# Designing a nanobody against a ferredoxin

A glutamate sits at the heart of this site on a ferredoxin from Ignavibacteriota, among loops that mix greasy, aromatic and charged side chains. All structures and outcomes here are computed, so read every effect on binding as a prediction rather than a measurement.

Target: MPWIITRLCADCQDTACVKVCPVDCIYGLTVDDSNYRKQLFIHPEECINCAACEPECPWGAIFEDAATPEIFKEDIEINAKIFEAHPKEEFTTTPEPIKTHPSPEEIEENYKKWGYQK

Starting nanobody: QVQLQESGGGVVGPGGSLRLACAFSGRTDSLYVEAWFRQTPGEERDFVAAIRYRYGTLSYGDFVEGRFTITRDNAKNTVNLQMNFLKPEDTADYYCAALLYEPGKFGKMYWGQGTQVTVSS

Structure prediction before any mutation:
């Protein structure tokens, strides 16, 4: 089961997860496409299921496929489809961080934004 | 295009050791990562260990707890998994895998056929 990044990453993008991926399969899209939120994505066929990325995300945005909350189930397919919709040269494995080291209040505000209850 | 063949599985008592080997044949110029996984019946494959082909950077699954070591033998074109202090819960089919990148394309994972490891008293 691959790991996926949910919409909890949207407009947050801490990027600590990128550095711990042993296969460099965590990507940011470098072109504009309104069908996809500005966030990071895990390539489902490159992912080796090591789970190293999950604890690194302060936003709690990373889930194993099977453990993904019901409200984020659509994000599983989105994580796969973006790599079918865009060629590799439109991705980077060195994305710029947006919001790093969030406070507990910032994390809770992000949860409320998406209707997520931990 | 790439072929992987595991060997070295078998039966061993608790606390014992086994050494698995994975032989590569075919293209190695696109090879990025070599890895070991394991699977018990009715469950998903679990990540065991990985080694980057070029630099040898290592990664291990949490359950390994320092008991396994992945190494690459360039002369034999093999990747080995030394498994020590084996426990009954390590009983599984062990698969080697290779992640290859073609220029301008995302990576593709290739799998071997598996080798059984059984740890029983």
């Amino acid at each position: 089961m691959p790991w996926i990044i949910t919409r909890l990453c949207a407009d947050c993008q801490d990027t600590a997860c990128v550095k711990v991926c042993p296969v460099d399969c965590i990507y940011g899209l470098t072109v504009d496409d309104s069908n996809y939120r500005k966030q990071l994505f895990i390539h489902p066929e490159e992912c080796i299921n090591c789970a190293a990325c999950e604890p690194e995300c302060p936003w709690g945005a990373i889930f194993e496929d099977a453990a993904t909350p019901e409200i984020f189930k659509e994000d599983i397919e989105i994580n796969a489809k973006i790599f079918e919709a865009h060629p590799k040269e439109e991705f980077t494995t060195t994305p710029e961080p947006i919001k790093t080291h969030p406070s507990p209040e910032e994390i809770e505000e992000n949860y409320k934004k998406w209707g997520y209850q931990k | 295009q790439v072929q992987l063949q595991e060997s070295g599985g078998g039966v061993v008592g608790p606390g014992g050791s086994l050494r698995l080997a994975c032989a590569f044949s075919g293209r190695t110029d696109s090879l990025y990562v070599e890895a070991w996984f394991r699977q018990t019946p009715g469950e998903e494959r679990d990540f065991v260990a990985a080694i980057r082909y070029r630099y040898g950077t290592l990664s291990y699954g949490d359950f390994v707890e320092g008991r396994f070591t992945i190494t690459r033998d360039n002369a034999k074109n093999t990747v080995n998994l030394q498994m020590n202090f084996l426990k009954p819960e390590d009983t599984a089919d062990y698969y080697c895998a290779a992640l290859l990148y073609e220029p301008g394309k995302f990576g593709k994972m290739y799998w071997g056929q598996g080798t059984q490891v059984t740890v029983s008293s």

Numbering runs sequentially along each chain, without an antibody scheme. The glutamate is target E46, approached by the binder's CDR3 loop, while CDR1 and CDR2 face target P22, V23 and D24. Each variant is built from and compared with the current lead, initially the starting nanobody. Replacements always refer to the binder.

## 1. L99M, Y101R, K105E

What do L99M, Y101R and K105E do in CDR3?

Result: A predicted gain makes this the current lead. Y101 hydrogen-bonded to target E46. Arginine forms a salt bridge there and hydrogen-bonds to target Y27 and the V23 and D24 backbone, despite the like charge of target K88 nearby. Positions 99 and 105 keep their contacts, so arginine is the likeliest contributor.

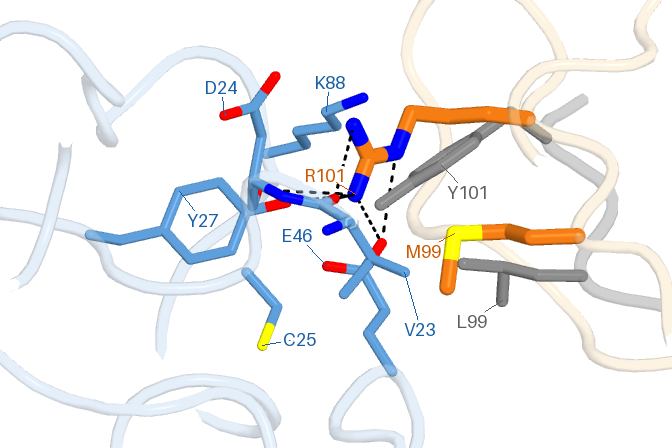
Y101R and L99M near target V23, D24, Y27, E46 and K88, with old side chains gray, new ones orange and target residues blue. In every panel, a dashed line is a polar contact in that particular model; only those that persist from model to model count as bonds in the text.

## 2. R52N, S59W, E105W

How do R52N and S59W in CDR2 fare with E105W?

Result: Predicted binding is essentially unchanged, and the lead stays. N52 gives up arginine's salt bridge to target D24, while W59 rests against target V20 and P22, where serine made little contact. These effects may cancel.

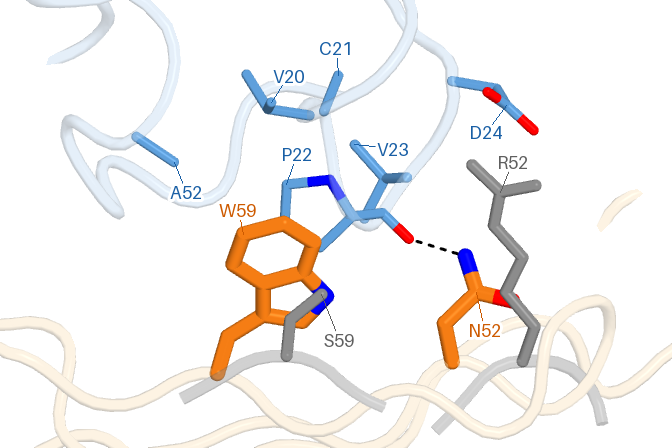
R52N and S59W beside target V20, C21, P22 and D24.

## 3. L58A, G107A

What follows from two alanines, L58A and G107A?

Result: The predicted effect is positive, and both join the current lead. A107 keeps glycine's backbone hydrogen bond to target E46 and adds a methyl group against that residue, plausibly filling a small gap. Position 58 has no lasting target contact, though it could act indirectly.

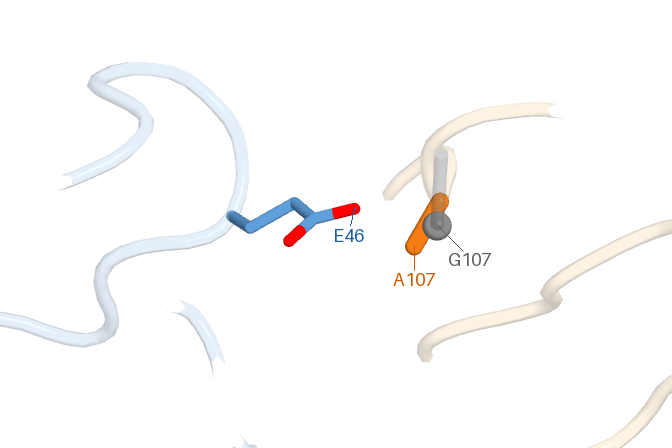
G107A beside target E46.

## 4. Y32F, S59N, A107E

What about Y32F in CDR1, with S59N and A107E?

Result: A predicted loss leaves the lead in place. E107 gains a salt bridge to target K88 but puts negative charge beside target E46, and binder R101 loses its bridge to E46. F32 also lacks the hydroxyl that bonded to target D24. Either change could be responsible.

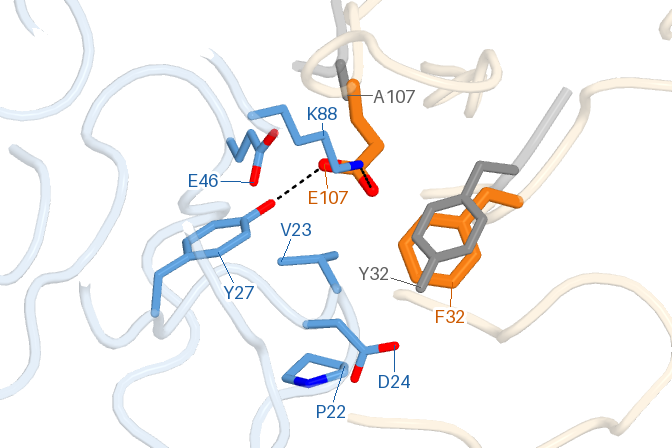
A107E and Y32F near target V23, D24, Y27, E46 and K88.

## 5. M99L, E102R

How does CDR3 respond to M99L and E102R?

Result: The predicted effect is neutral, so the lead stands. Leucine still touches target V23 but loses methionine's contact with target E46, and position 102 stays clear of the target. Either hydrophobic side chain seems acceptable at 99.

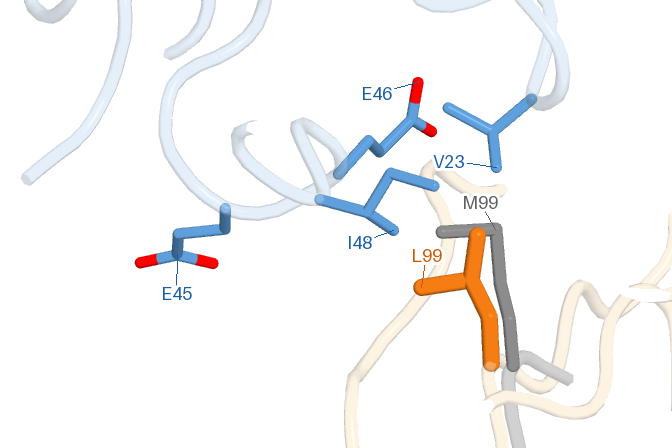
M99L near target V23, E46 and I48.

## 6. Y32H, G104M, F106H

What happens with Y32H, G104M and F106H?

Result: The predicted loss is large, and the variant is dropped. In the lead, F106 nestles among target Y27, H43, E46, F83, K88 and F91. Smaller, more polar histidine may suit that aromatic pocket poorly, but the variant has no reliable modelled placement to show this.

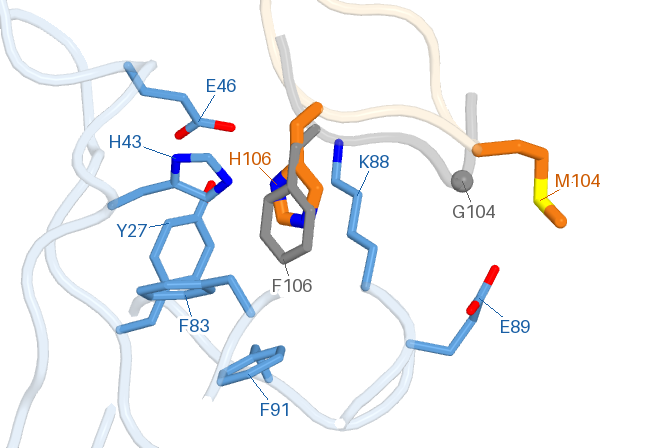
F106H and G104M near target Y27, H43, F83, K88 and F91.

## 7. V33L, S59T, F106I

Where do V33L, S59T and F106I take the design?

Result: They are predicted to diminish binding sharply and are discarded. The lead's V33 and S59 touch target V23 and P22, respectively, while F106 fills the pocket. Branched isoleucine is hydrophobic but lacks a flat ring, a possible cause that the uncertain model cannot confirm.

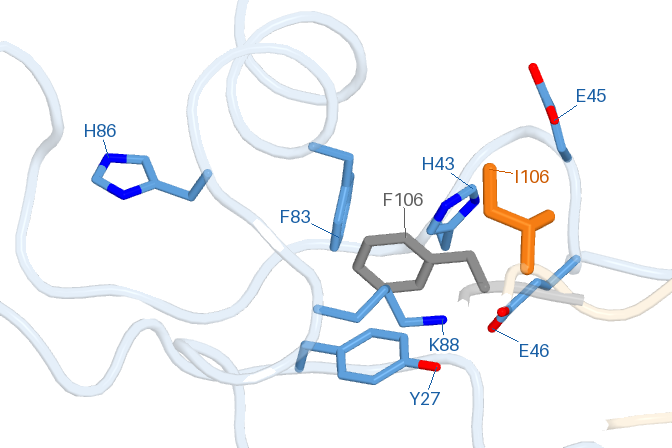
F106I near target Y27, H43, E46 and F83.

## 8. D29S, S30G, Y55E

What comes of D29S and S30G in CDR1, plus Y55E in CDR2?

Result: This set is predicted to boost binding and becomes the current lead. None of these positions holds a target contact before or after. Binder Y32 shifts its hydrogen bond from target D24 to the V23 backbone, but the contacts do not clearly explain the gain.

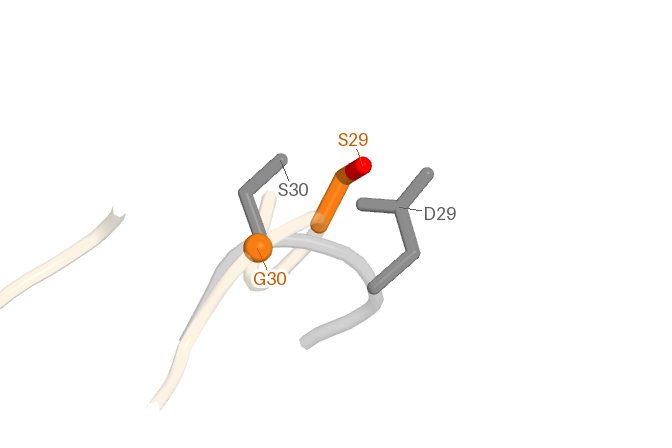
D29S and S30G, with no target residue close enough to draw.

## 9. Y32V, A50G, F106P

How do Y32V, A50G and F106P compare?

Result: The predicted effect is strongly negative, so the lead remains. Valine cannot make Y32's side-chain hydrogen bond, glycine removes a methyl that grazed target I48, and proline replaces the pocket's aromatic ring while constraining the backbone. With no trustworthy placement, their shares are unknown.

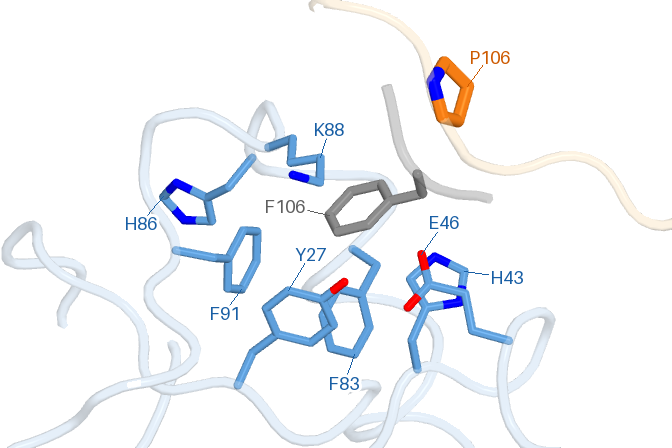
F106P laid onto the earlier design's pose, near target Y27, H43, F83 and F91.

## 10. R101W, G104P, E105S

What do R101W, G104P and E105S bring to CDR3?

Result: They bring a predicted loss and are not kept. W101 leans against target K88 but loses arginine's bonds to target V23, Y27 and E46. Positions 104 and 105 remain marginal contacts, which points toward 101, although proline could also alter the loop.

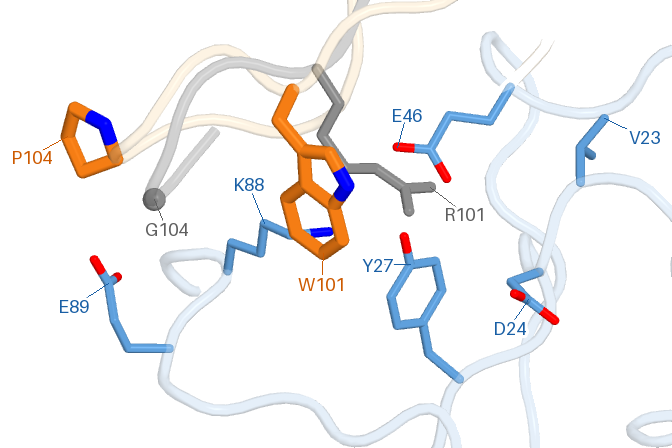
R101W and G104P near target V23, Y27, E46 and K88.

## 11. S59F, E105D, F106Y

What is the effect of S59F, E105D and F106Y?

Result: A large predicted loss rules the variant out. Y106 keeps the pocket contacts and adds hydrogen bonds to the backbone of target H86 and K88, while binder R101 loses its bond to target Y27. F59, like serine, touches target P22. These contacts hardly account for so large a drop.

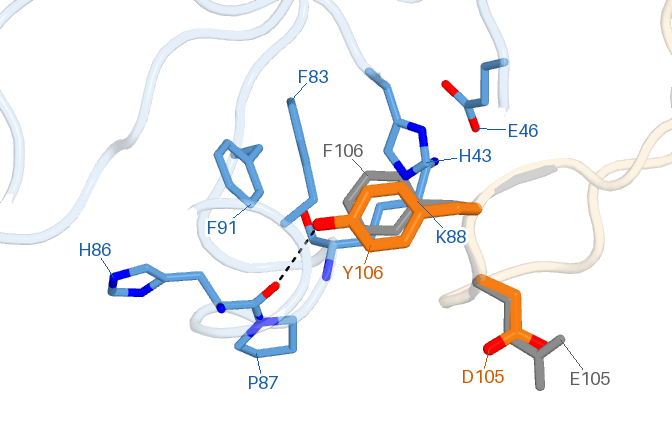
F106Y and E105D near target H43, F83, H86, K88 and F91.

## 12. E105D, F106L, A107H

What if three neighbors change, as E105D, F106L and A107H?

Result: Predicted binding falls steeply, and the lead is retained. Leucine removes the ring from the pocket, and histidine adds bulk where alanine met target E46. Both are plausible causes, but the binder's position is too uncertain to tell.

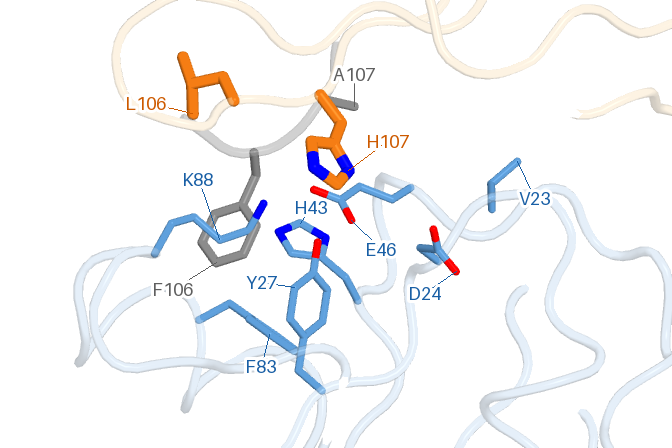
F106L and A107H near target V23, Y27, H43, E46 and F83.

## 13. R52K, E105D, A107L

How do R52K, E105D and A107L perform?

Result: The predicted effect is negative, and none is adopted. K52 keeps the salt bridge to target D24 but loses arginine's hydrogen bond to the target P22 backbone. L107 reaches target V23 as binder Y32 loses contact with it, suggesting crowding.

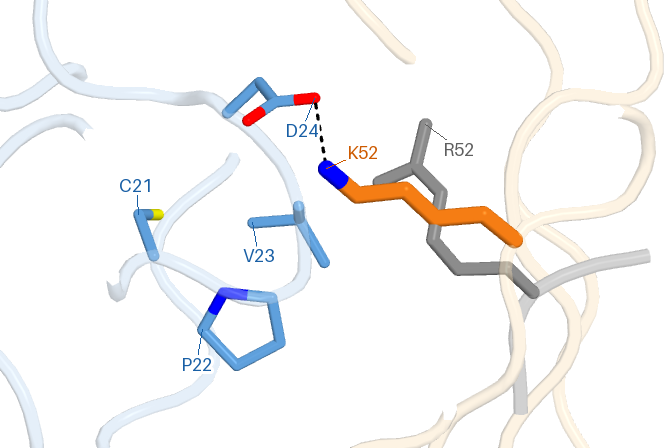
R52K beside target C21, P22, V23 and D24.

## 14. L31I, L100Q

What do L31I in CDR1 and L100Q in CDR3 change?

Result: Predicted binding stays level, and the lead is unchanged. Neither position engages the target. Binder R101 nevertheless loses its bonds to target Y27 and E46, a caution against resting an explanation on individual modelled bonds.

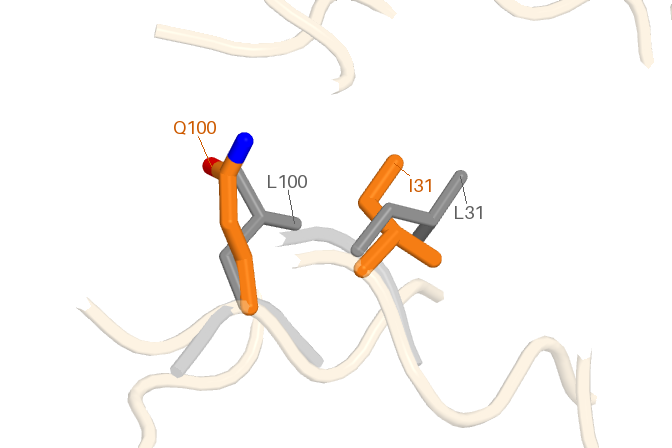
L31I and L100Q, with no target residue near enough to show.

## 15. Y32W, F106Y

What happens when Y32W accompanies F106Y?

Result: The pair is predicted to diminish binding and is set aside. W32 keeps the bond to the target V23 backbone and also touches D24. Y106 bonds to the target H86 backbone, and binder R101 again loses target Y27. The added hydroxyl may disturb the pocket's fit.

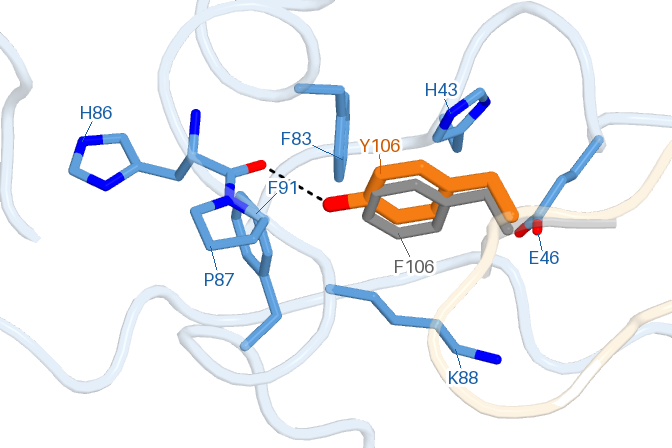
F106Y near target H43, F83, H86 and F91.

## 16. R101Y, F106S, A107H

How does the design take R101Y, F106S and A107H?

Result: The predicted loss is severe, so the lead holds. The replacements remove the positive charge beside target E46, shrink the pocket residue and enlarge its neighbor. No dependable placement emerges to separate these effects.

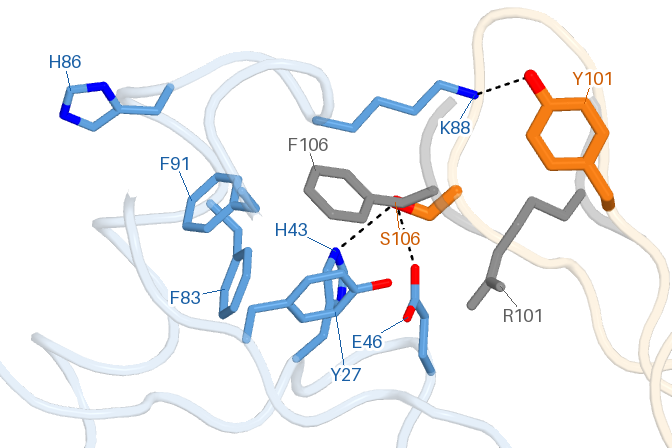
F106S and R101Y near target Y27, H43, E46, F83 and K88.

## 17. Y32R, E105S, F106M

What follows from Y32R, E105S and F106M?

Result: The predicted effect is heavily negative, and the variant goes no further. Flexible methionine may not substitute for a rigid ring in the pocket, and arginine replaces the tyrosine lying against target V23. The modelled placement is too doubtful to test either idea.

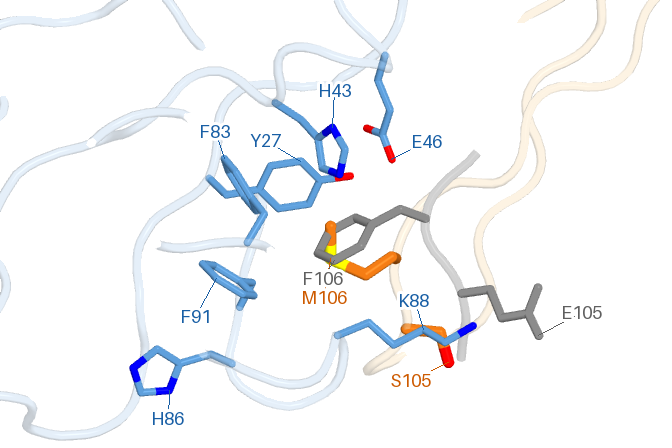
F106M and E105S near target Y27, H43, F83, K88 and F91.

## 18. S59A, R101S, M109Q

What do S59A, R101S and M109Q yield?

Result: They yield a predicted loss and are not carried forward. Short S101 only brushes target K88, giving up arginine's polar network. A59 still touches target P22. Q109 adds hydrogen bonds to the backbone of target E45 and C47, apparently too little to compensate.

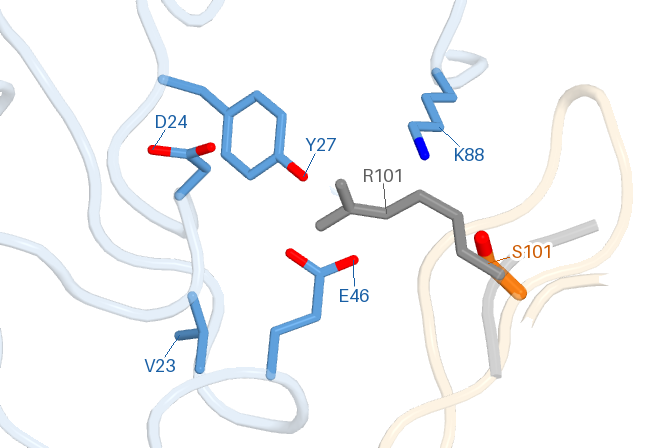
R101S near target V23, Y27, E46 and K88.

## What this target wants

The best design is variant 8, which carries D29S, S30G, Y55E, L58A, L99M, Y101R, K105E and G107A. Its modelled interface is confident, and its predicted gain over the start is large.

Final nanobody: QVQLQESGGGVVGPGGSLRLACAFSGRTSGLYVEAWFRQTPGEERDFVAAIRYREGTASYGDFVEGRFTITRDNAKNTVNLQMNFLKPEDTADYYCAAMLREPGEFAKMYWGQGTQVTVSS

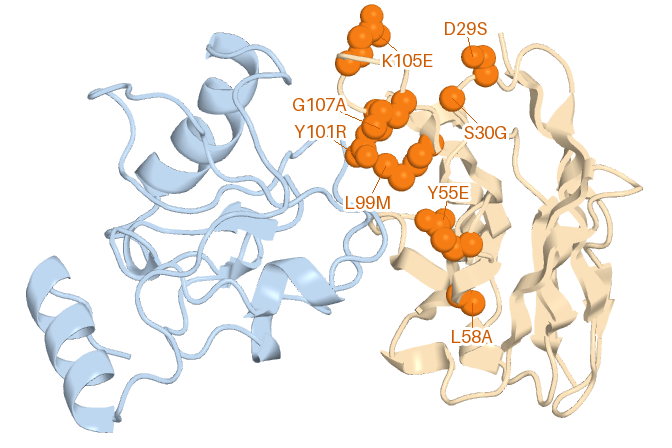
The final complex, with the target pale blue, the binder pale orange and side chains that differ from the start as orange spheres.

The predictions favor phenylalanine at binder 106, in the pocket lined by target Y27, H43, F83 and F91. Every variant replacing it loses ground, even with tyrosine, although it is never changed alone. Around target E46, they favor a long, positive arginine at 101 and a small alanine at 107.

Binder Y32, V33 and a hydrophobic residue at 99 cover target V23, while framework F37 and F47 meet target I48. R52 pairs with target D24, although one variant does without it at no predicted cost.

The models argue against bulk or negative charge at 107, and against trading the ring at 106 or the arginine at 101 for extra hydrogen bonds elsewhere.